The target is a putative ATP-dependent zinc protease domain-containing protein from Pseudomonadaceae, and the sequence used may be a single domain of it. Its site combines exposed beta strands with the neighbouring loops. The binder was a 72-residue minibinder. All structures and binding effects described here were computed, and none was measured.

Target sequence: MSLKLLTLFSGLVLLSLTAGANERTVYGLSETALIKDLELEVPAKLDTGAVTSSLSAQNVEMFKRDGQDWVRFELAVEGAQEGKTLVKPVVRVSQIKRRADDIPDEDSKTYTVRPVIEMAVCMGDSLQHIEVNLADRTGFEYPFLMGATALREFNALVAPDLSYQAGSPNCA

Starting binder: MDEYYVYTYEDEDDYAAHLGLAVVYPDDTIDLYDEDGERMARGELASLDADALRYYDDDGFLIEAAADVRRV

The site ran along the target strand from Arg92 to Lys97 and into the loop holding Arg98 and Arg99. It also took in the loop from Gly49 to Thr52 and a strand patch of Met62, Phe63, Lys64 and Asp69. In the starting model, binder Glu64 and Glu10 made backbone hydrogen bonds to the first of these stretches, Asp13 formed a salt bridge with target Arg99, and Phe61 rested on the Met62 patch. Each round altered the best design so far and was compared with it.

The first round tested E64Y, a probable impairment of binding according to the model. Binder Glu64, on strand 8, had formed a salt bridge with target Arg92 while its backbone paired with Val93 and Gln95. The tyrosine variant could not be placed reliably, so its contacts were unknown. Trading a carboxylate for a bulky neutral ring may have removed an attraction that helped align the strands. The starting design was kept.

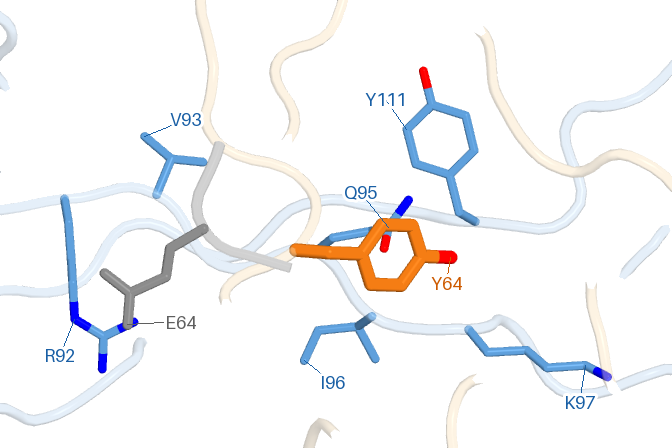
E64Y overlaid on the earlier design's pose near target Arg92, Val93 and Gln95, with the old side chain gray, the new one orange and target residues blue. These views use one predicted model apiece and draw its polar contacts as dashes; a bond that most other predictions lack is treated as absent in the text.

Next came Y9V, whose predicted grip on the target was tighter than before. Binder Tyr9, on strand 2, had lain against target Lys97, whereas valine only grazed Lys97 and Gln95. Binder Asp34 and Met40 also stopped packing against Lys97. The gains lay on strand 3, where Asp14 made new hydrogen bonds to target Asn133 and, backbone to backbone, to Val51, and Tyr15 bonded to target Asp47. A smaller, strand-favoring side chain may have let this edge of the binder settle better. Y9V was carried forward.

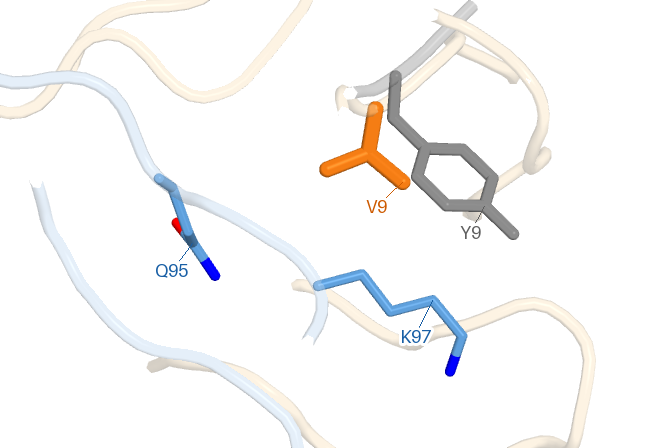
Y9V beside target Gln95 and Lys97.

The following round paired D14G with L19G, and the predicted affinity improved over the best design so far. Binder Gly14 kept the backbone pairing with target Val51 but gave up the aspartate's salt bridge to Arg114 and hydrogen bond to Asn133. Loop position 19 had no consistent target contact with either residue.

Elsewhere, binder Val9 came to rest on target Lys97, and Glu10 gained a hydrogen bond to the backbone of Thr52. Binder His18 exchanged packing on Lys97 for a bond from its own backbone, and Asp34 lost its salt bridge to that lysine. Extra room or flexibility may have allowed a closer fit, but neither glycine could be credited alone. Both were retained.

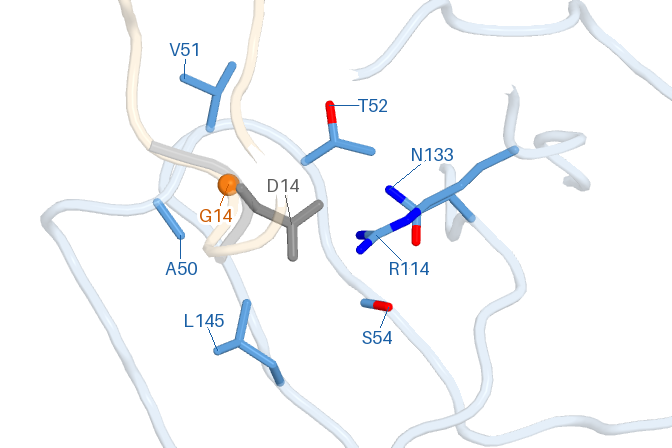
D14G with target Val51, Thr52, Arg114 and Asn133.

Applied to this binder, D59N was predicted to be neutral for binding. Binder position 59, in a loop, only brushed target Lys64 as either aspartate or asparagine. Its charge apparently mattered little at that distance, and the substitution was not adopted.

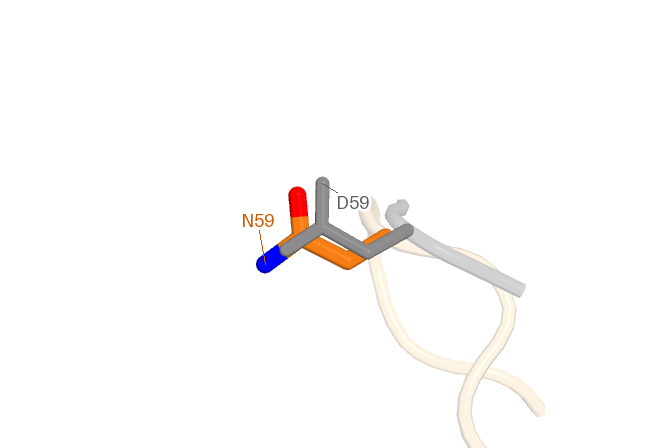
D59N, with no target residue near enough to be drawn.

E10K was, by the model's estimate, a severe impairment. On strand 2, binder lysine preserved the glutamate's packing against target Val51 and its backbone pairing with Lys97. It lost the hydrogen bonds to both the side chain and the backbone of Thr52. A carboxylate can accept bonds from a hydroxyl and a backbone NH together, while the lysine ammonium group can only donate. Positive charge may also have been unwelcome on this basic surface. Glu10 stayed.

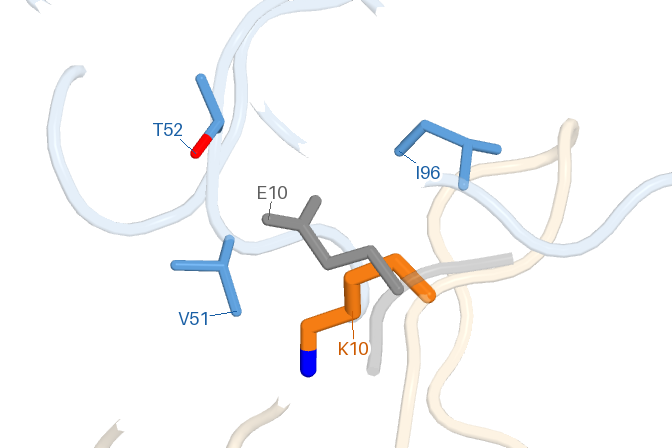
E10K with target Val51, Thr52 and Ile96.

The variant combining E10N and A17S had a looser predicted grip than before. Binder Asn10 held only the backbone pairing with target Lys97, without the contacts to Val51 and Thr52. On strand 3, Ala17 had skimmed Lys97, and serine made no lasting contact. The hydrogen bonds from binder Tyr15 to target Asp47 and between the backbones of binder Leu62 and target Val93 also disappeared. Asparagine was plausibly too short to reach Thr52, although the serine may have contributed. The pair was dropped.

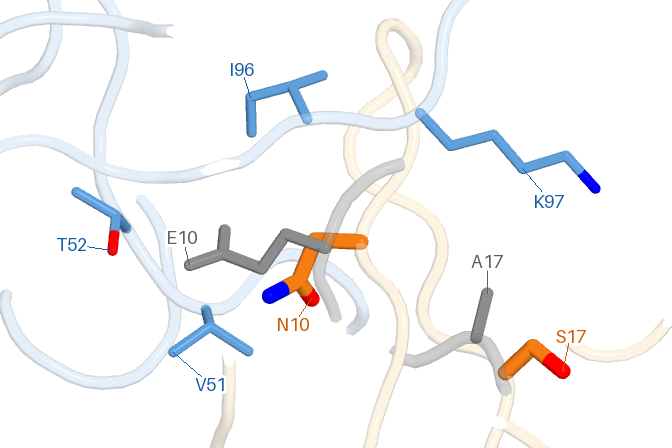
E10N and A17S with target Val51, Thr52, Ile96 and Lys97.

With E12F, predicted affinity declined steeply from the best design so far. In its loop, binder Glu12 had packed against target Ile96 and Arg98, close to the like-charged Asp102. Phenylalanine lay against Arg99 instead, keeping the backbone bonds to Lys97 and Arg114. Binder Val9 and His18 lost their contacts with Lys97, while Glu10 gained packing on target Ile96 and Ile63 on target Val113. Any relief from repulsion by Asp102 was apparently outweighed, perhaps because an acid suited the surrounding arginines better than a ring did. Glu12 was kept.

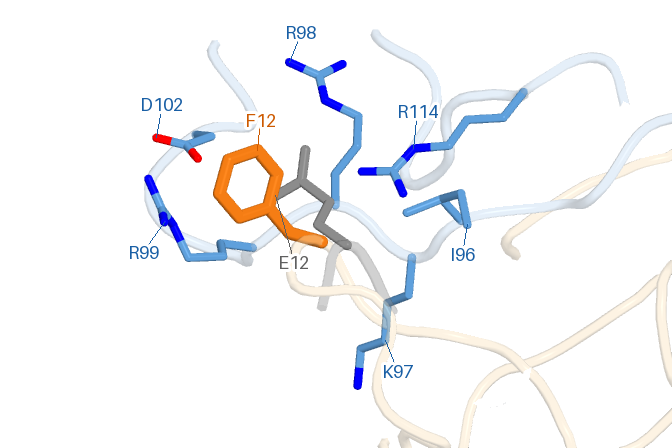
E12F among target Ile96, Arg98, Arg99, Asp102 and Arg114.

G60V was predicted to be strongly detrimental to binding. Binder Gly60, on strand 8, had used its backbone to hydrogen bond with target Lys64. The valine variant gave no trustworthy pose from which to read contacts. Glycine permits backbone angles that a branched residue resists, so valine may have distorted the strand or crowded its neighbours. It was discarded.

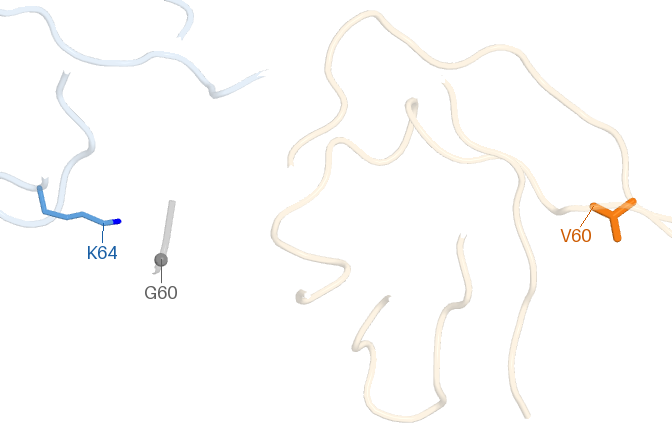
G60V overlaid on the earlier design's pose beside target Lys64.

D11E and F61H together were a probable large impairment in the model. Binder Asp11, on strand 2, had only light contact with target Ile96 and Lys97. Phe61, on strand 8, had covered target Met62, Phe63, Lys64 and Asp69. The variant's placement was too uncertain to interpret. A smaller, more polar histidine might cover that patch poorly, but its effect could not be separated from that of the longer acid at position 11. Neither was kept.

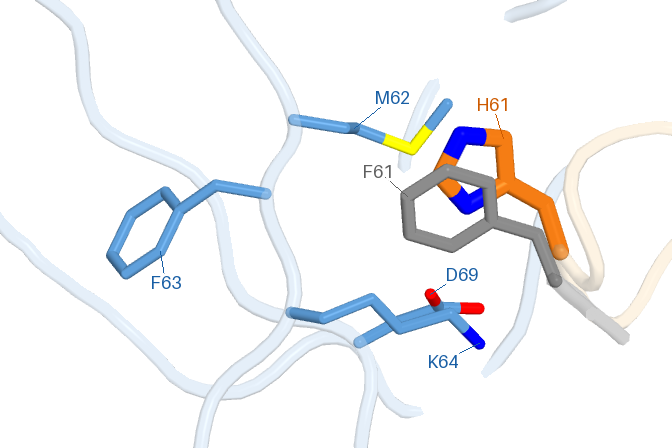
F61H with target Met62, Phe63, Lys64 and Asp69.

The M40F variant's modelled grip was tighter than before. Binder Met40, on strand 6, had packed against target Tyr111 and bonded to it through its backbone. Phenylalanine lost that bond but packed against both Tyr111 and Gln95. Binder Val9 and Asp34 also closed onto Tyr111, while Glu12 left target Ile96. The broad, rigid ring probably helped gather a cluster around the tyrosine. M40F joined the best design so far.

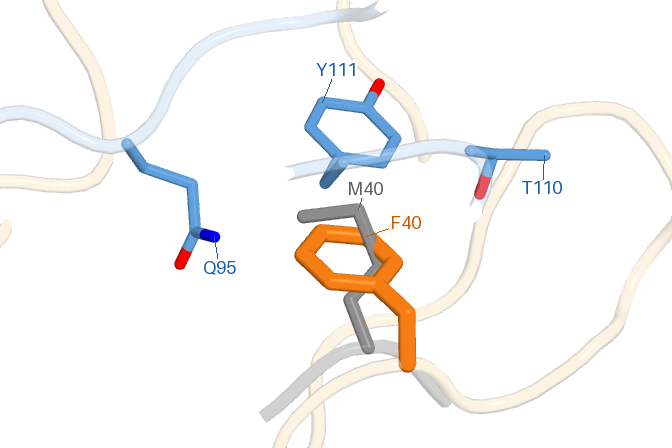
M40F with target Gln95, Thr110 and Tyr111.

For G20P, the predicted affinity showed no real departure from the best design so far. Binder Gly20, in a loop, had scarcely reached target Tyr111. Proline packed against it, but binder Val9 no longer did, so one contact seemed simply to replace another. Glycine remained.

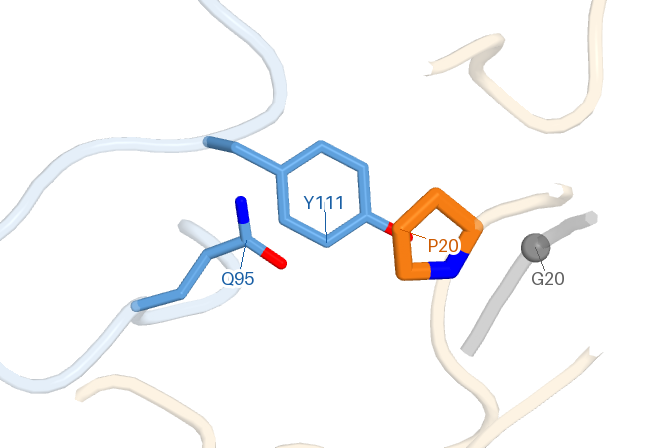
G20P near target Gln95 and Tyr111.

L62D was predicted to be detrimental to binding. On strand 8, binder leucine and aspartate alike made only marginal contact with target Asp69 and Val93, so the contacts did not explain the decline. Aspartate's poor strand propensity or its charge near Asp69 might have been responsible. Leu62 was retained.

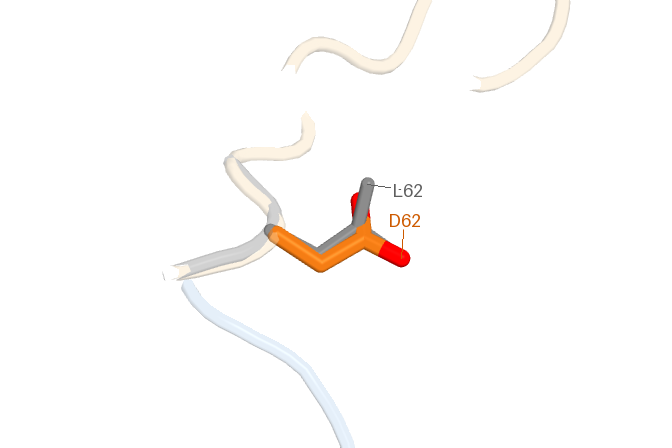
L62D, with no target residue close enough to be shown.

E10Q with Y15M was a probable impairment, as modelled. Binder Gln10 kept the packing on target Val51, the pairing with Lys97 and the hydrogen bond to the Thr52 side chain, but lost the bond to the Thr52 backbone. On strand 3, binder Tyr15 had bonded to target Asp47 and lain across Asp47, Gly49 and Ala50. Methionine, lacking both ring and hydroxyl, merely grazed Gly49. Either loss could have caused the decline, and the pair was set aside.

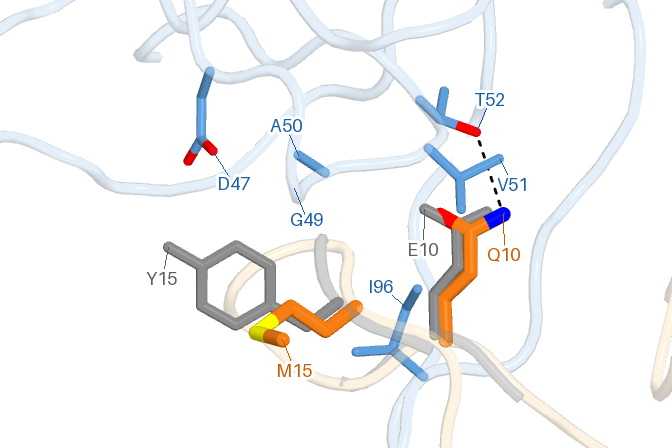
E10Q and Y15M with target Asp47, Gly49, Ala50, Val51 and Thr52.

The variant carrying E10L and Y55E had a far looser predicted grip and no dependable pose. Leucine could not supply the hydrogen bonds that binder Glu10 had made to target Thr52. On strand 7, binder Tyr55 had bonded to target Gln95, which the shorter glutamate might not reach. The result matched the other replacements of Glu10, though it did not isolate that position. Both substitutions were rejected.

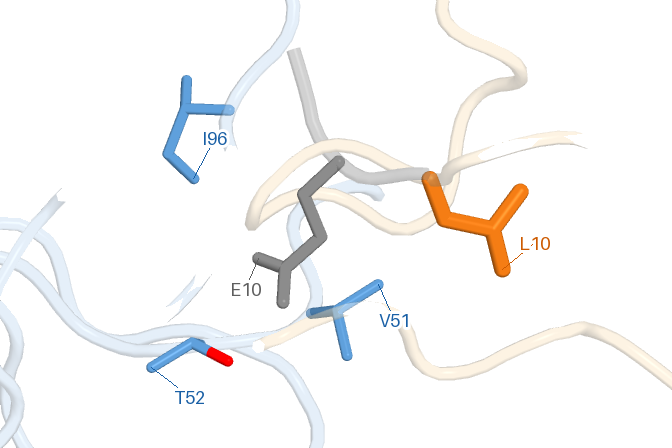
E10L overlaid on the earlier design's pose near target Val51, Thr52 and Ile96.

With H18Y and F61D, predicted affinity fell far below the best design so far. On strand 3, binder Tyr18 only brushed target Lys97, without the backbone bond His18 had made. Binder Asp61 formed a salt bridge with target Lys64, but sat near the like-charged Asp69 and gave up the ring's packing across the Met62 patch. Binder Gly60 lost its bond to Lys64, and Glu12 gained a salt bridge to target Arg99. The new ion pairs apparently did not make up for the losses, which could not be assigned to one substitution. Neither was adopted.

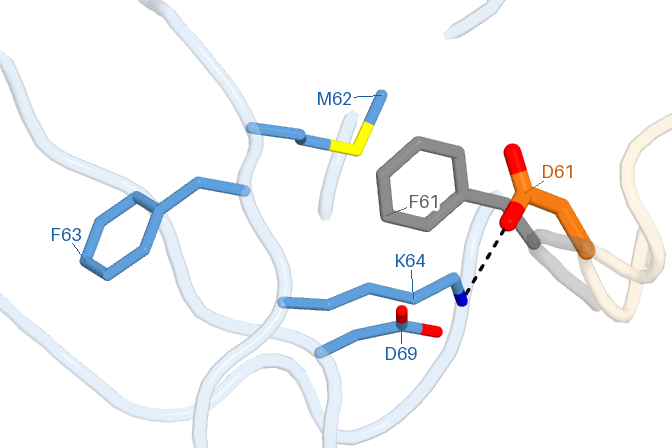
F61D with target Met62, Phe63, Lys64 and Asp69.

The best design overall carried Y9V, D14G, L19G and M40F. It had a confidently modelled interface and was predicted to bind far better than the starting design.

Final binder: MDEYYVYTVEDEDGYAAHGGLAVVYPDDTIDLYDEDGERFARGELASLDADALRYYDDDGFLIEAAADVRRV

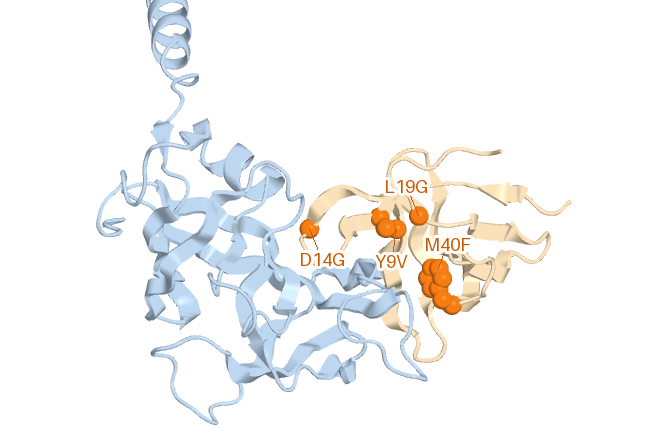
The final complex, with the target pale blue, the binder pale orange and side chains that differ from the start shown as orange spheres.

The predictions favor a binder that pairs its backbone with the target's exposed edges: positions 10 and 12 with Lys97, position 14 with Val51, and position 64 with Val93 and Gln95. They favor glutamate at binder position 10 to bond with target Thr52, at 12 beside Arg98 and at 64 opposite Arg92. In the final model, binder Asp13 and Glu35 added salt bridges to target Arg99 and Lys97, though neither was varied.

For packing, they favor a compact valine at binder position 9 and phenylalanine at 40 around target Tyr111, with glycine at 60, leucine at 62, and glycines at 14 and 19 taken as a pair. Keeping binder Phe61 on the Met62 patch, Tyr15 at target Asp47 and Tyr55 at target Gln95 also looked preferable, although these were changed only alongside other residues. The predictions argue against positive charge or lost hydrogen bonding at position 10, aromatic rings in place of the acids at 12 and 64, a branched residue at 60, and aspartate at 62.